The target was the antitoxin HicB from Rothia dentocariosa.

Target sequence: MSIPREELYTYRVEWSEEDQEFVGTVAEFPSLSCLADSSLDALSGIQQVVLQAIGILGEEGKPVPEPYRLRQEPPTHSQDRFFGW

Starting minibinder: DEEIEEYLIALIITVRQAMSLISRKDLSKGEAKYKKRFFNRQFNRFYNRLLRVLEEEEDLDEEYKEYVLKALEILKNKFKKLIKIIEEIIEELQ

Predicted starting complex, target first:
């Protein structure tokens, strides 16, 4: 089973009093954001921004950040059966 | 610097999204007005943040800083042209 990488990033949607709009952000790309009139549109918008950012990085041969939820320390012994640690 | 690169990418994406909008055949006047505001806010947000980073970075290589400033000028000029096209589209829509 293959899950699109942009679905695995850590997104946040908040109301911005300064902007009077919802703002979508993503932890793995701290400088990216998307303003929108609804929380759903902000989430969809930031996911589209991330998808395009991955494309640009790939075209330039640059590394794409690994989603935080997939990051594990290199094993010194098997610990991949533990979760919630 | 990864922060600078991400802001440049965000600006490129905003320009690409504006280019995609002007190609749409199903665009209403209301949607065009909303998207014009949306793109202006997105572009200005990233543009101003990147300028602030460039101003505050003390150890930034001068040649790299000049490269980024040149890229910003190109992106801003292209974005201004796209906004003008969107304004013309808005005037033509009912």
């Amino acid at each position: 089973m293959s899950i699109p990488r942009e679905e695995l990033y850590t997104y946040r949607v908040e109301w911005s009093e300064e902007d009077q709009e919802f703002v979508g952000t993503v932890a793995e790309f701290p400088s990216l954001s998307c303003l929108a009139d609804s929380s759903l549109d902000a989430l969809s918008g930031i996911q589209q921004v991330v998808l395009q950012a991955i494309g640009i990085l790939g075209e330039e041969g640059k590394p794409v950040p690994e989603p935080y939820r997939l990051r594990q320390e290199p094993p010194t012994h098997s610990q991949d059966r533990f979760f919630g640690w | 610097d990864e922060e600078i690169e991400e802001y440049l990418i965000a600006l490129i994406i905003t320009v690409r999204q504006a280019m995609s909008l002007i190609s749409r055949k199903d665009l209403s006047k209301g949607e065009a007005k909303y998207k014009k505001r949306f793109f202006n806010r997105q572009f200005n947000r990233f543009y101003n943040r990147l300028l602030r980073v460039l101003e505050e970075e003390e150890d930034l290589d001068e040649e790299y800083k000049e490269y980024v400033l040149k890229a910003l000028e190109i992106l801003k000029n292209k974005f201004k042209k796209l906004i003008k096209i969107i304004e013309e589209i808005i005037e033509e829509l009912q």

Nothing was measured at the bench: all structures and changes in binding were model predictions.

## Design 1: I12L+Y34W

With I12L+Y34W, computed binding fell sharply from the starting level. Originally, binder I12 on helix 1 lay against target I56, and binder Y34 on helix 2 against target D37. The variant could not be placed reliably, so neither substitution could be singled out. The starting sequence remained the working design.

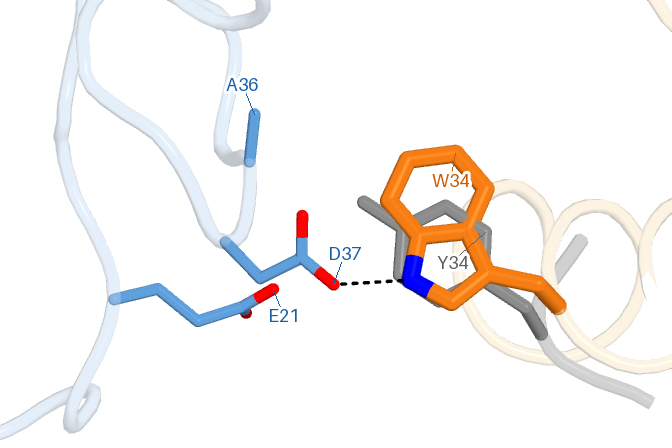
Y34W is shown with the old side chain in gray, the new one in orange, and target E21, A36 and D37 in blue. Only one of the repeated predictions is pictured each time, with dashes for its possible hydrogen bonds; the text counts only contacts that most of the models share.

## Design 2: Y7F+R49Q

Y7F+R49Q lowered computed binding. Binder Y7 on helix 1 had rested on target S31, while binder R49 on helix 2 only grazed target S33. The pair removed a hydroxyl and a positive charge near these serines, but no dependable complex emerged to show which mattered.

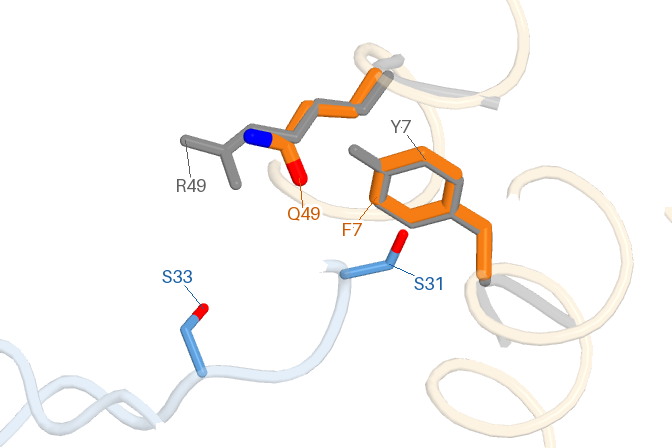
Y7F+R49Q is shown with target S31 and S33.

## Design 3: Q17R+R41K

After Q17R+R41K, computed binding went down. Binder Q17 on helix 1 had made little contact, whereas R41 on helix 2 formed salt bridges with target D19 and E21 and hydrogen-bonded to the D19 backbone. Lysine keeps the charge but lacks arginine's broad hydrogen-bonding group. That was a possible cost, although the new pose was uncertain and Q17R could also have contributed.

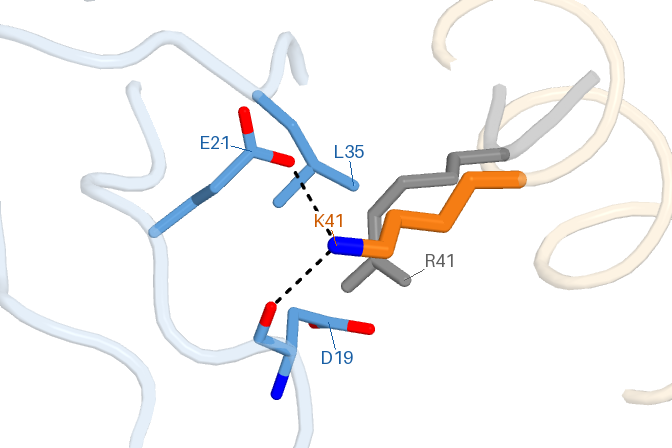
R41K is shown with target D19, E21 and L35.

## Design 4: Y7D

Y7D alone caused a large drop in computed binding. It removed the binder ring that covered target S31, and no convincing pose remained. Lost packing or a new negative charge facing an acidic target may have been responsible.

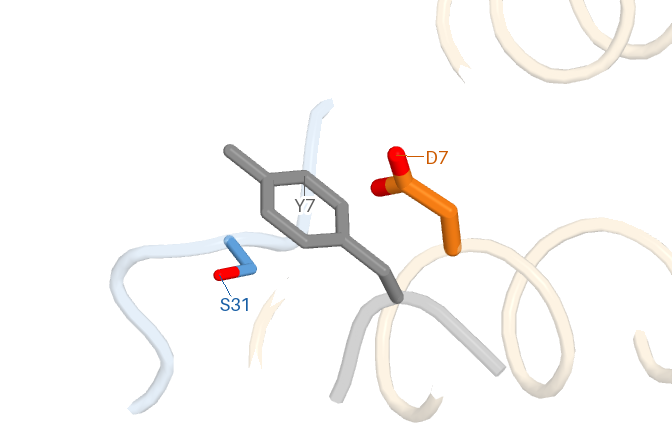
Y7D is shown with target S31.

## Design 5: A10M+R16F

A10M+R16F left computed binding about level and was not kept. On binder helix 1, M10 packed against target L32 and V49, where alanine had only brushed L32. Binder F16 preserved the contact with target I56 but gave up the salt bridge to E59. Added hydrophobic packing may have offset that loss, though contacts elsewhere also shifted.

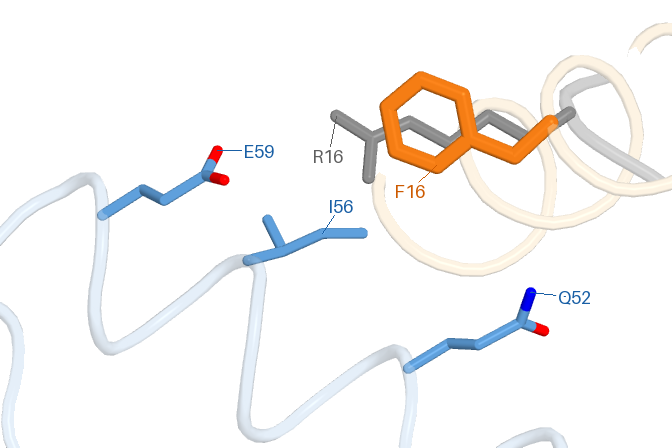
R16F is shown with target Q52, I56 and E59.

## Design 6: I13V+E63D

I13V+E63D raised computed binding, and both substitutions entered the working design. Binder I13 on helix 1 had touched target V49, Q52, A53 and I56; the smaller valine kept only V49 and Q52. Binder Q17 now leaned on target Q52, and binder R41 gained packing against target E21 while losing its D19 salt bridge.

Less bulk may have let the helices settle together more comfortably. Binder position 63 on helix 3 had no lasting target contact with either side chain, but its contribution could not be separated.

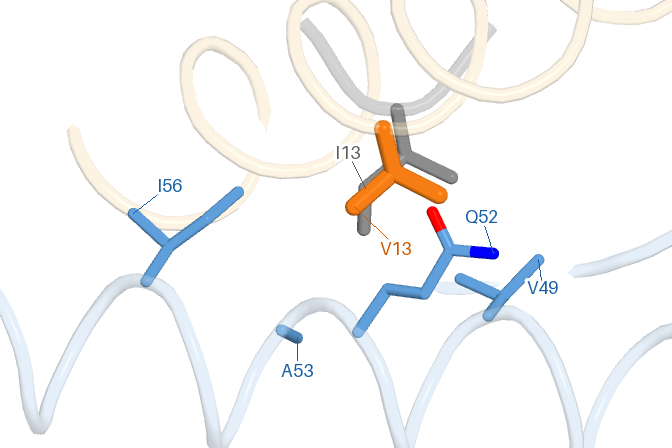
I13V is shown with target V49, Q52, A53 and I56.

## Design 7: Q42N

With Q42N, computed binding rose sharply, and the substitution was kept. Binder Q42 on helix 2 had hydrogen-bonded to the backbone of target S33 and L35 and touched C34. Asparagine retained the L35 backbone bond and packed against L35 itself. Its amide sits one methylene closer to the helix, which probably suited the spacing to this target strand despite the lost S33 bond.

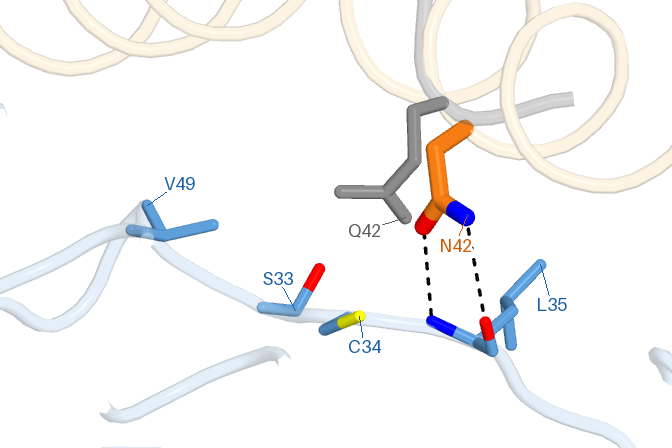
Q42N is shown with target S33, C34, L35 and V49.

## Design 8: R45Y

R45Y brought computed binding down. Binder R45 on helix 2 had combined a salt bridge to target D19, a hydrogen bond to S33 and packing against L35. Tyrosine kept only the packing. Binder R37 also lost its bridge to target E21, and binder R41 its bond to the target D19 backbone, suggesting that R45 supported a wider polar network.

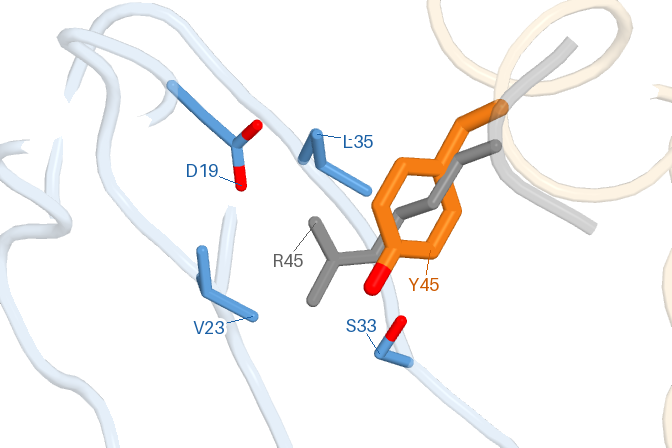
R45Y is shown with target D19, V23, S33 and L35.

## Design 9: Q17E

Q17E sent computed binding steeply down. Binder Q17 had packed against target Q52, and glutamate hydrogen-bonded to it instead. That exchange did not explain so large a loss. One possibility was the cost of drawing a charged group partly out of water beside the target helix.

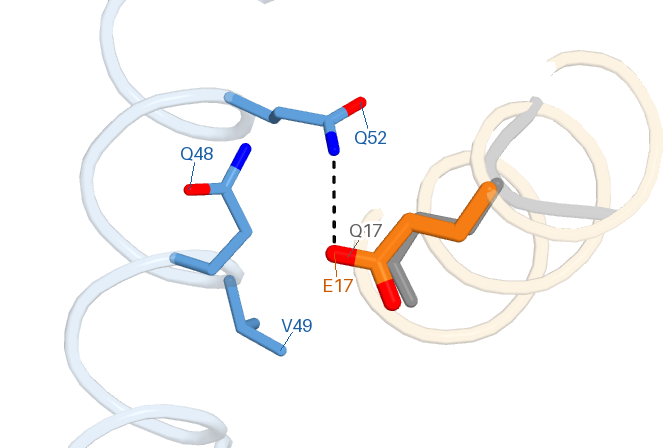
Q17E is shown with target Q48, V49 and Q52.

## Design 10: K29L+K78E

After K29L+K78E, computed binding went up, and both joined the working design. Neither binder position, 29 on helix 2 or 78 on helix 3, held a steady target contact before or after, so contacts offered no explanation. An effect on the binder's fold or overall charge was possible, from either substitution.

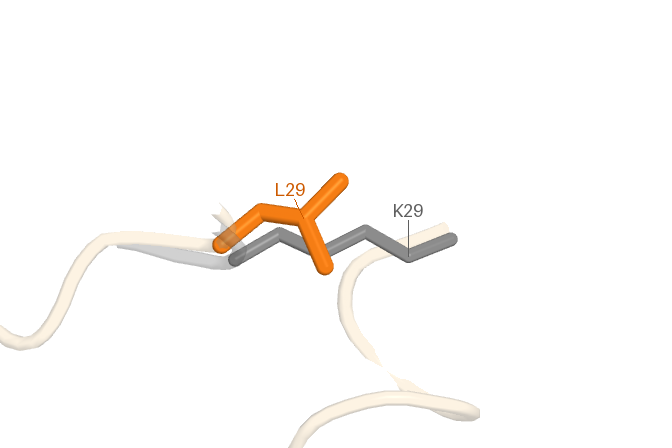
K29L is shown with no target residue near enough to draw.

## Design 11: E5R+Q17N

E5R+Q17N produced a large fall in computed binding. Binder E5 on helix 1 had formed a salt bridge with target K62, despite lying near the acidic E60. Arginine packed against target L57 and K62 but put positive charge beside that lysine. Binder N17 traded packing for a hydrogen bond with target Q52, as E17 had. Either change could have hurt.

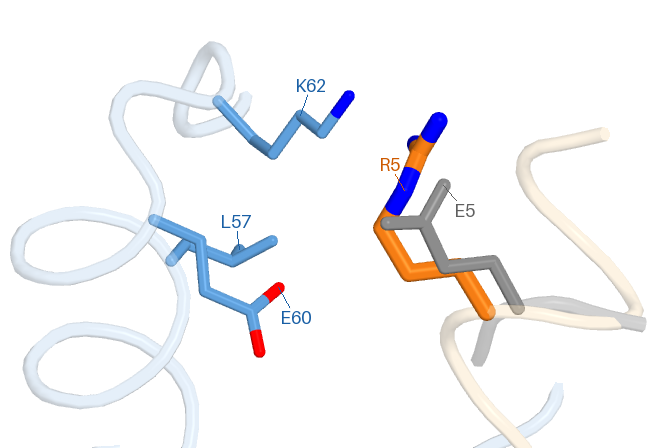
E5R is shown with target L57, E60 and K62.

## Design 12: E3V+R45Q

With E3V+R45Q, computed binding declined. Binder position 3 on helix 1 only skimmed target S31 in either form. Binder Q45 kept the contacts with target S33 and L35 but lost the D19 salt bridge. Binder R37 and R41 lost the same interactions as in design 8, although new contacts formed with target D37 and D41. The missing charge at position 45 seemed the likelier cause, but was not isolated.

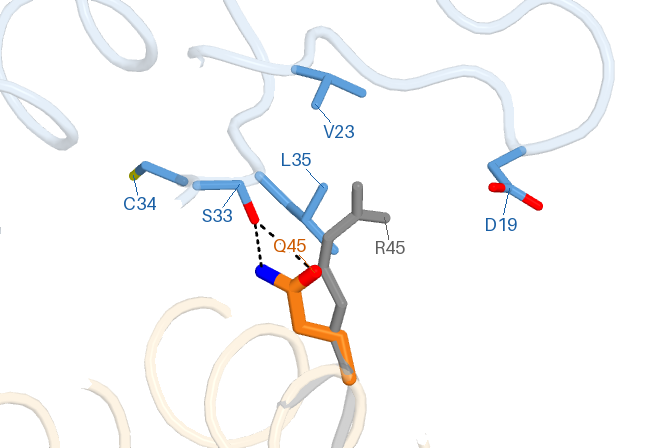
R45Q is shown with target D19, V23, S33, C34 and L35.

## Design 13: R16H

R16H cut computed binding heavily. Binder R16 had lain along target I56 and paired with E59; the shorter, mostly neutral histidine did neither and merely brushed target Q52. F16 in design 5 had kept the I56 contact, so reach and packing may have mattered alongside charge, though A10M clouded that comparison.

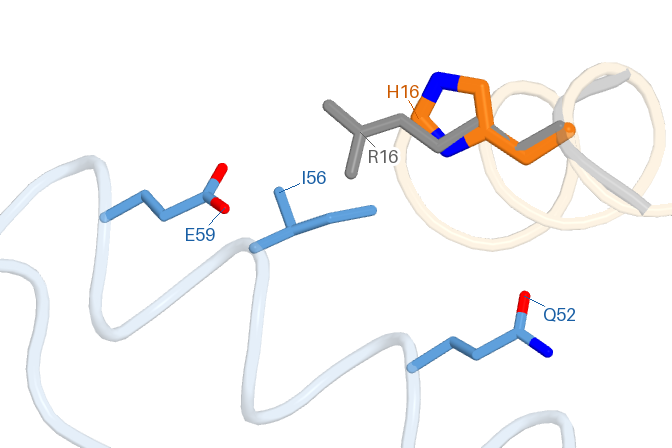
R16H is shown with target Q52, I56 and E59.

## Design 14: Q17F+N42S

Under Q17F+N42S, computed binding dropped far below that of the working design. Binder F17 spread its packing from target Q52 onto Q48 and V49, but binder S42 lost the hold on target L35. Serine was probably too short to reach the strand, although the bulky ring could have carried its own cost.

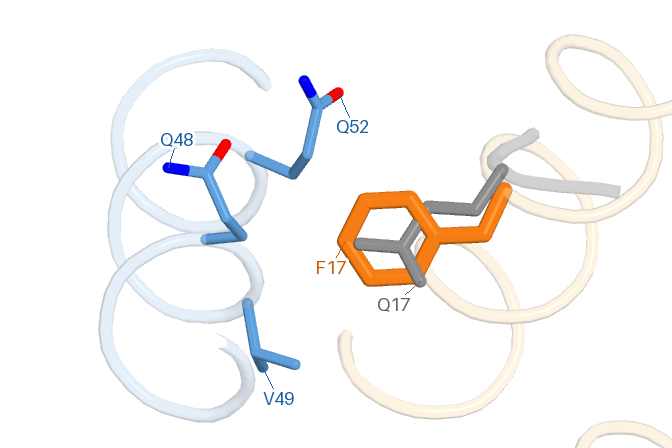
Q17F is shown with target Q48, V49 and Q52.

## Design 15: E5D+F38Y

E5D+F38Y moved computed binding down. Binder D5 kept the negative charge but scarcely reached target K62, and the salt bridge disappeared. On helix 2, binder Y38 rested against target C34 just as phenylalanine had. The shortened acid was the more apparent explanation, without excluding the added hydroxyl.

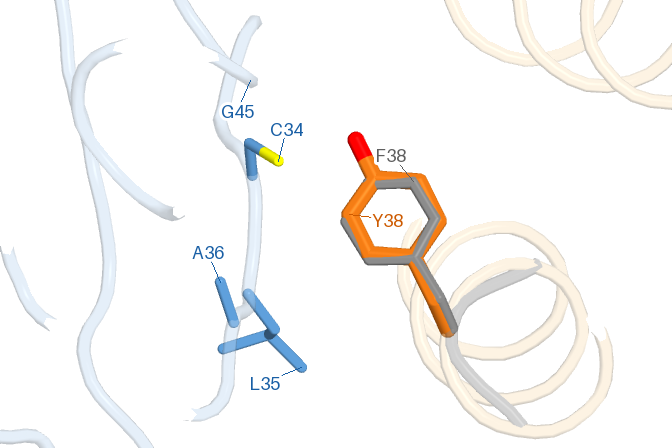
F38Y is shown with target C34, L35, A36 and G45.

## Design 16: N42V

N42V greatly reduced computed binding, and the variant had no trustworthy pose. Valine's side chain could not supply the hydrogen bond from binder N42 to the target L35 backbone. Together with the glutamine and serine variants, this suggested a need for a polar group at the appropriate reach.

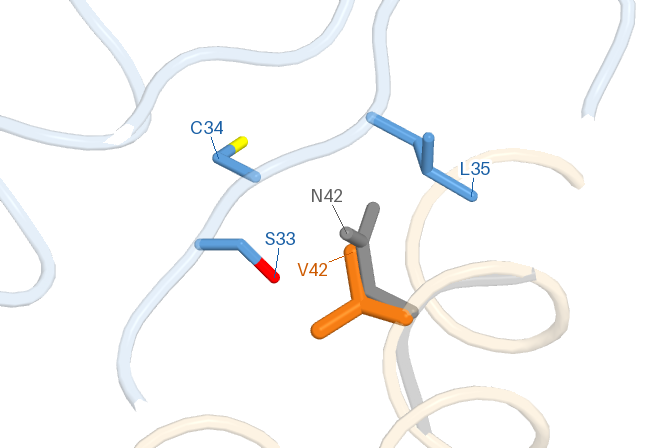
N42V is laid onto the earlier design's pose, with target S33, C34 and L35.

## Design 17: Q17M+F46L

Following Q17M+F46L, computed binding fell. Binder M17 only grazed target Q48, V49 and Q52, losing glutamine's firmer contact with Q52. On helix 2, binder F46 had covered target S33, which leucine hardly reached. Binder R37 also lost its bridge to target E21. Looser packing at either substituted site could have accounted for the decline.

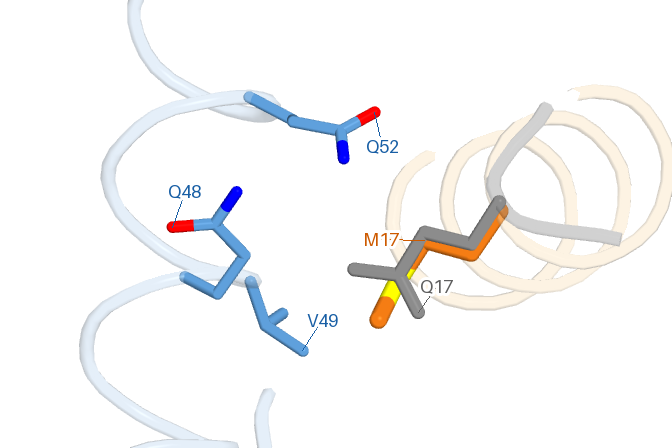
Q17M is shown with target Q48, V49 and Q52.

## Design 18: R45Y

R45Y, now in the working design carrying K29L+K78E, again lowered computed binding. Tyrosine stayed against target L35 but lost the D19 and S33 interactions, and binder R37 again released target E21. New contacts from binder Y34 to target D41 and binder R41 to target E21 apparently did not compensate.

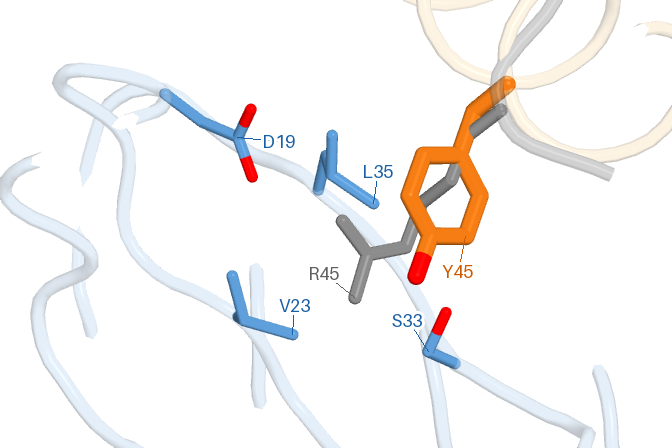
R45Y is shown with target D19, V23, S33 and L35.

## Final design

The best design carried I13V+K29L+Q42N+E63D+K78E. Its computed binding was far above that of the start, and its interface was predicted with confidence.

Final sequence: DEEIEEYLIALIVTVRQAMSLISRKDLSLGEAKYKKRFFNRNFNRFYNRLLRVLEEEEDLDEDYKEYVLKALEILKNEFKKLIKIIEEIIEELQ

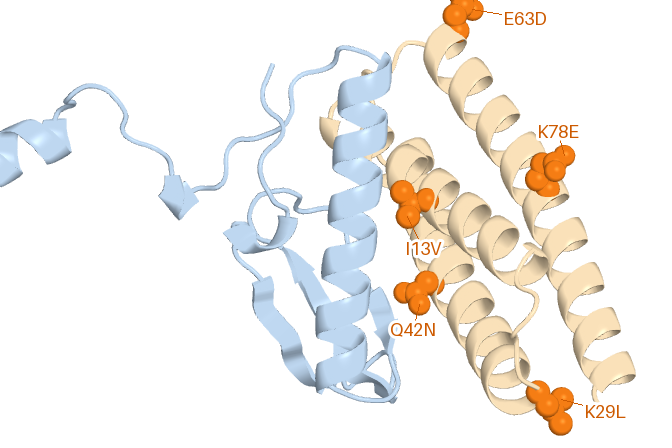
The final complex is shown with the target in pale blue, the binder in pale orange, and side chains that differ from the start as orange spheres.

## What the predictions favored

Along the target's S33 to L35 strand, the predictions favored a short amide at binder position 42, flanked by aromatic F38 and F46. Q42N was the only gain traced to a single substitution. Binder R37, R41 and R45 met the acidic target residues D19, E21 and D37, with the clearest support for arginine at position 45.

Against the target helix, the favored surface combined hydrophobic I9 and I12 with compact V13 and neutral Q17. Binder position 16 appeared to need enough length to reach target I56, and position 5 an acid long enough to reach target K62. Binder E6 and Y7 held the target loop around S31.

On the binder, the predictions argued against acids at positions 7 and 17, histidine at 16, valine at 42 and tyrosine at 45. Paired substitutions gave weaker grounds for avoiding serine at 42, glutamine at 45, and a shortened or reversed charge at 5. Overall, predicted binding favored suitable side-chain length and charge more than additional contacts.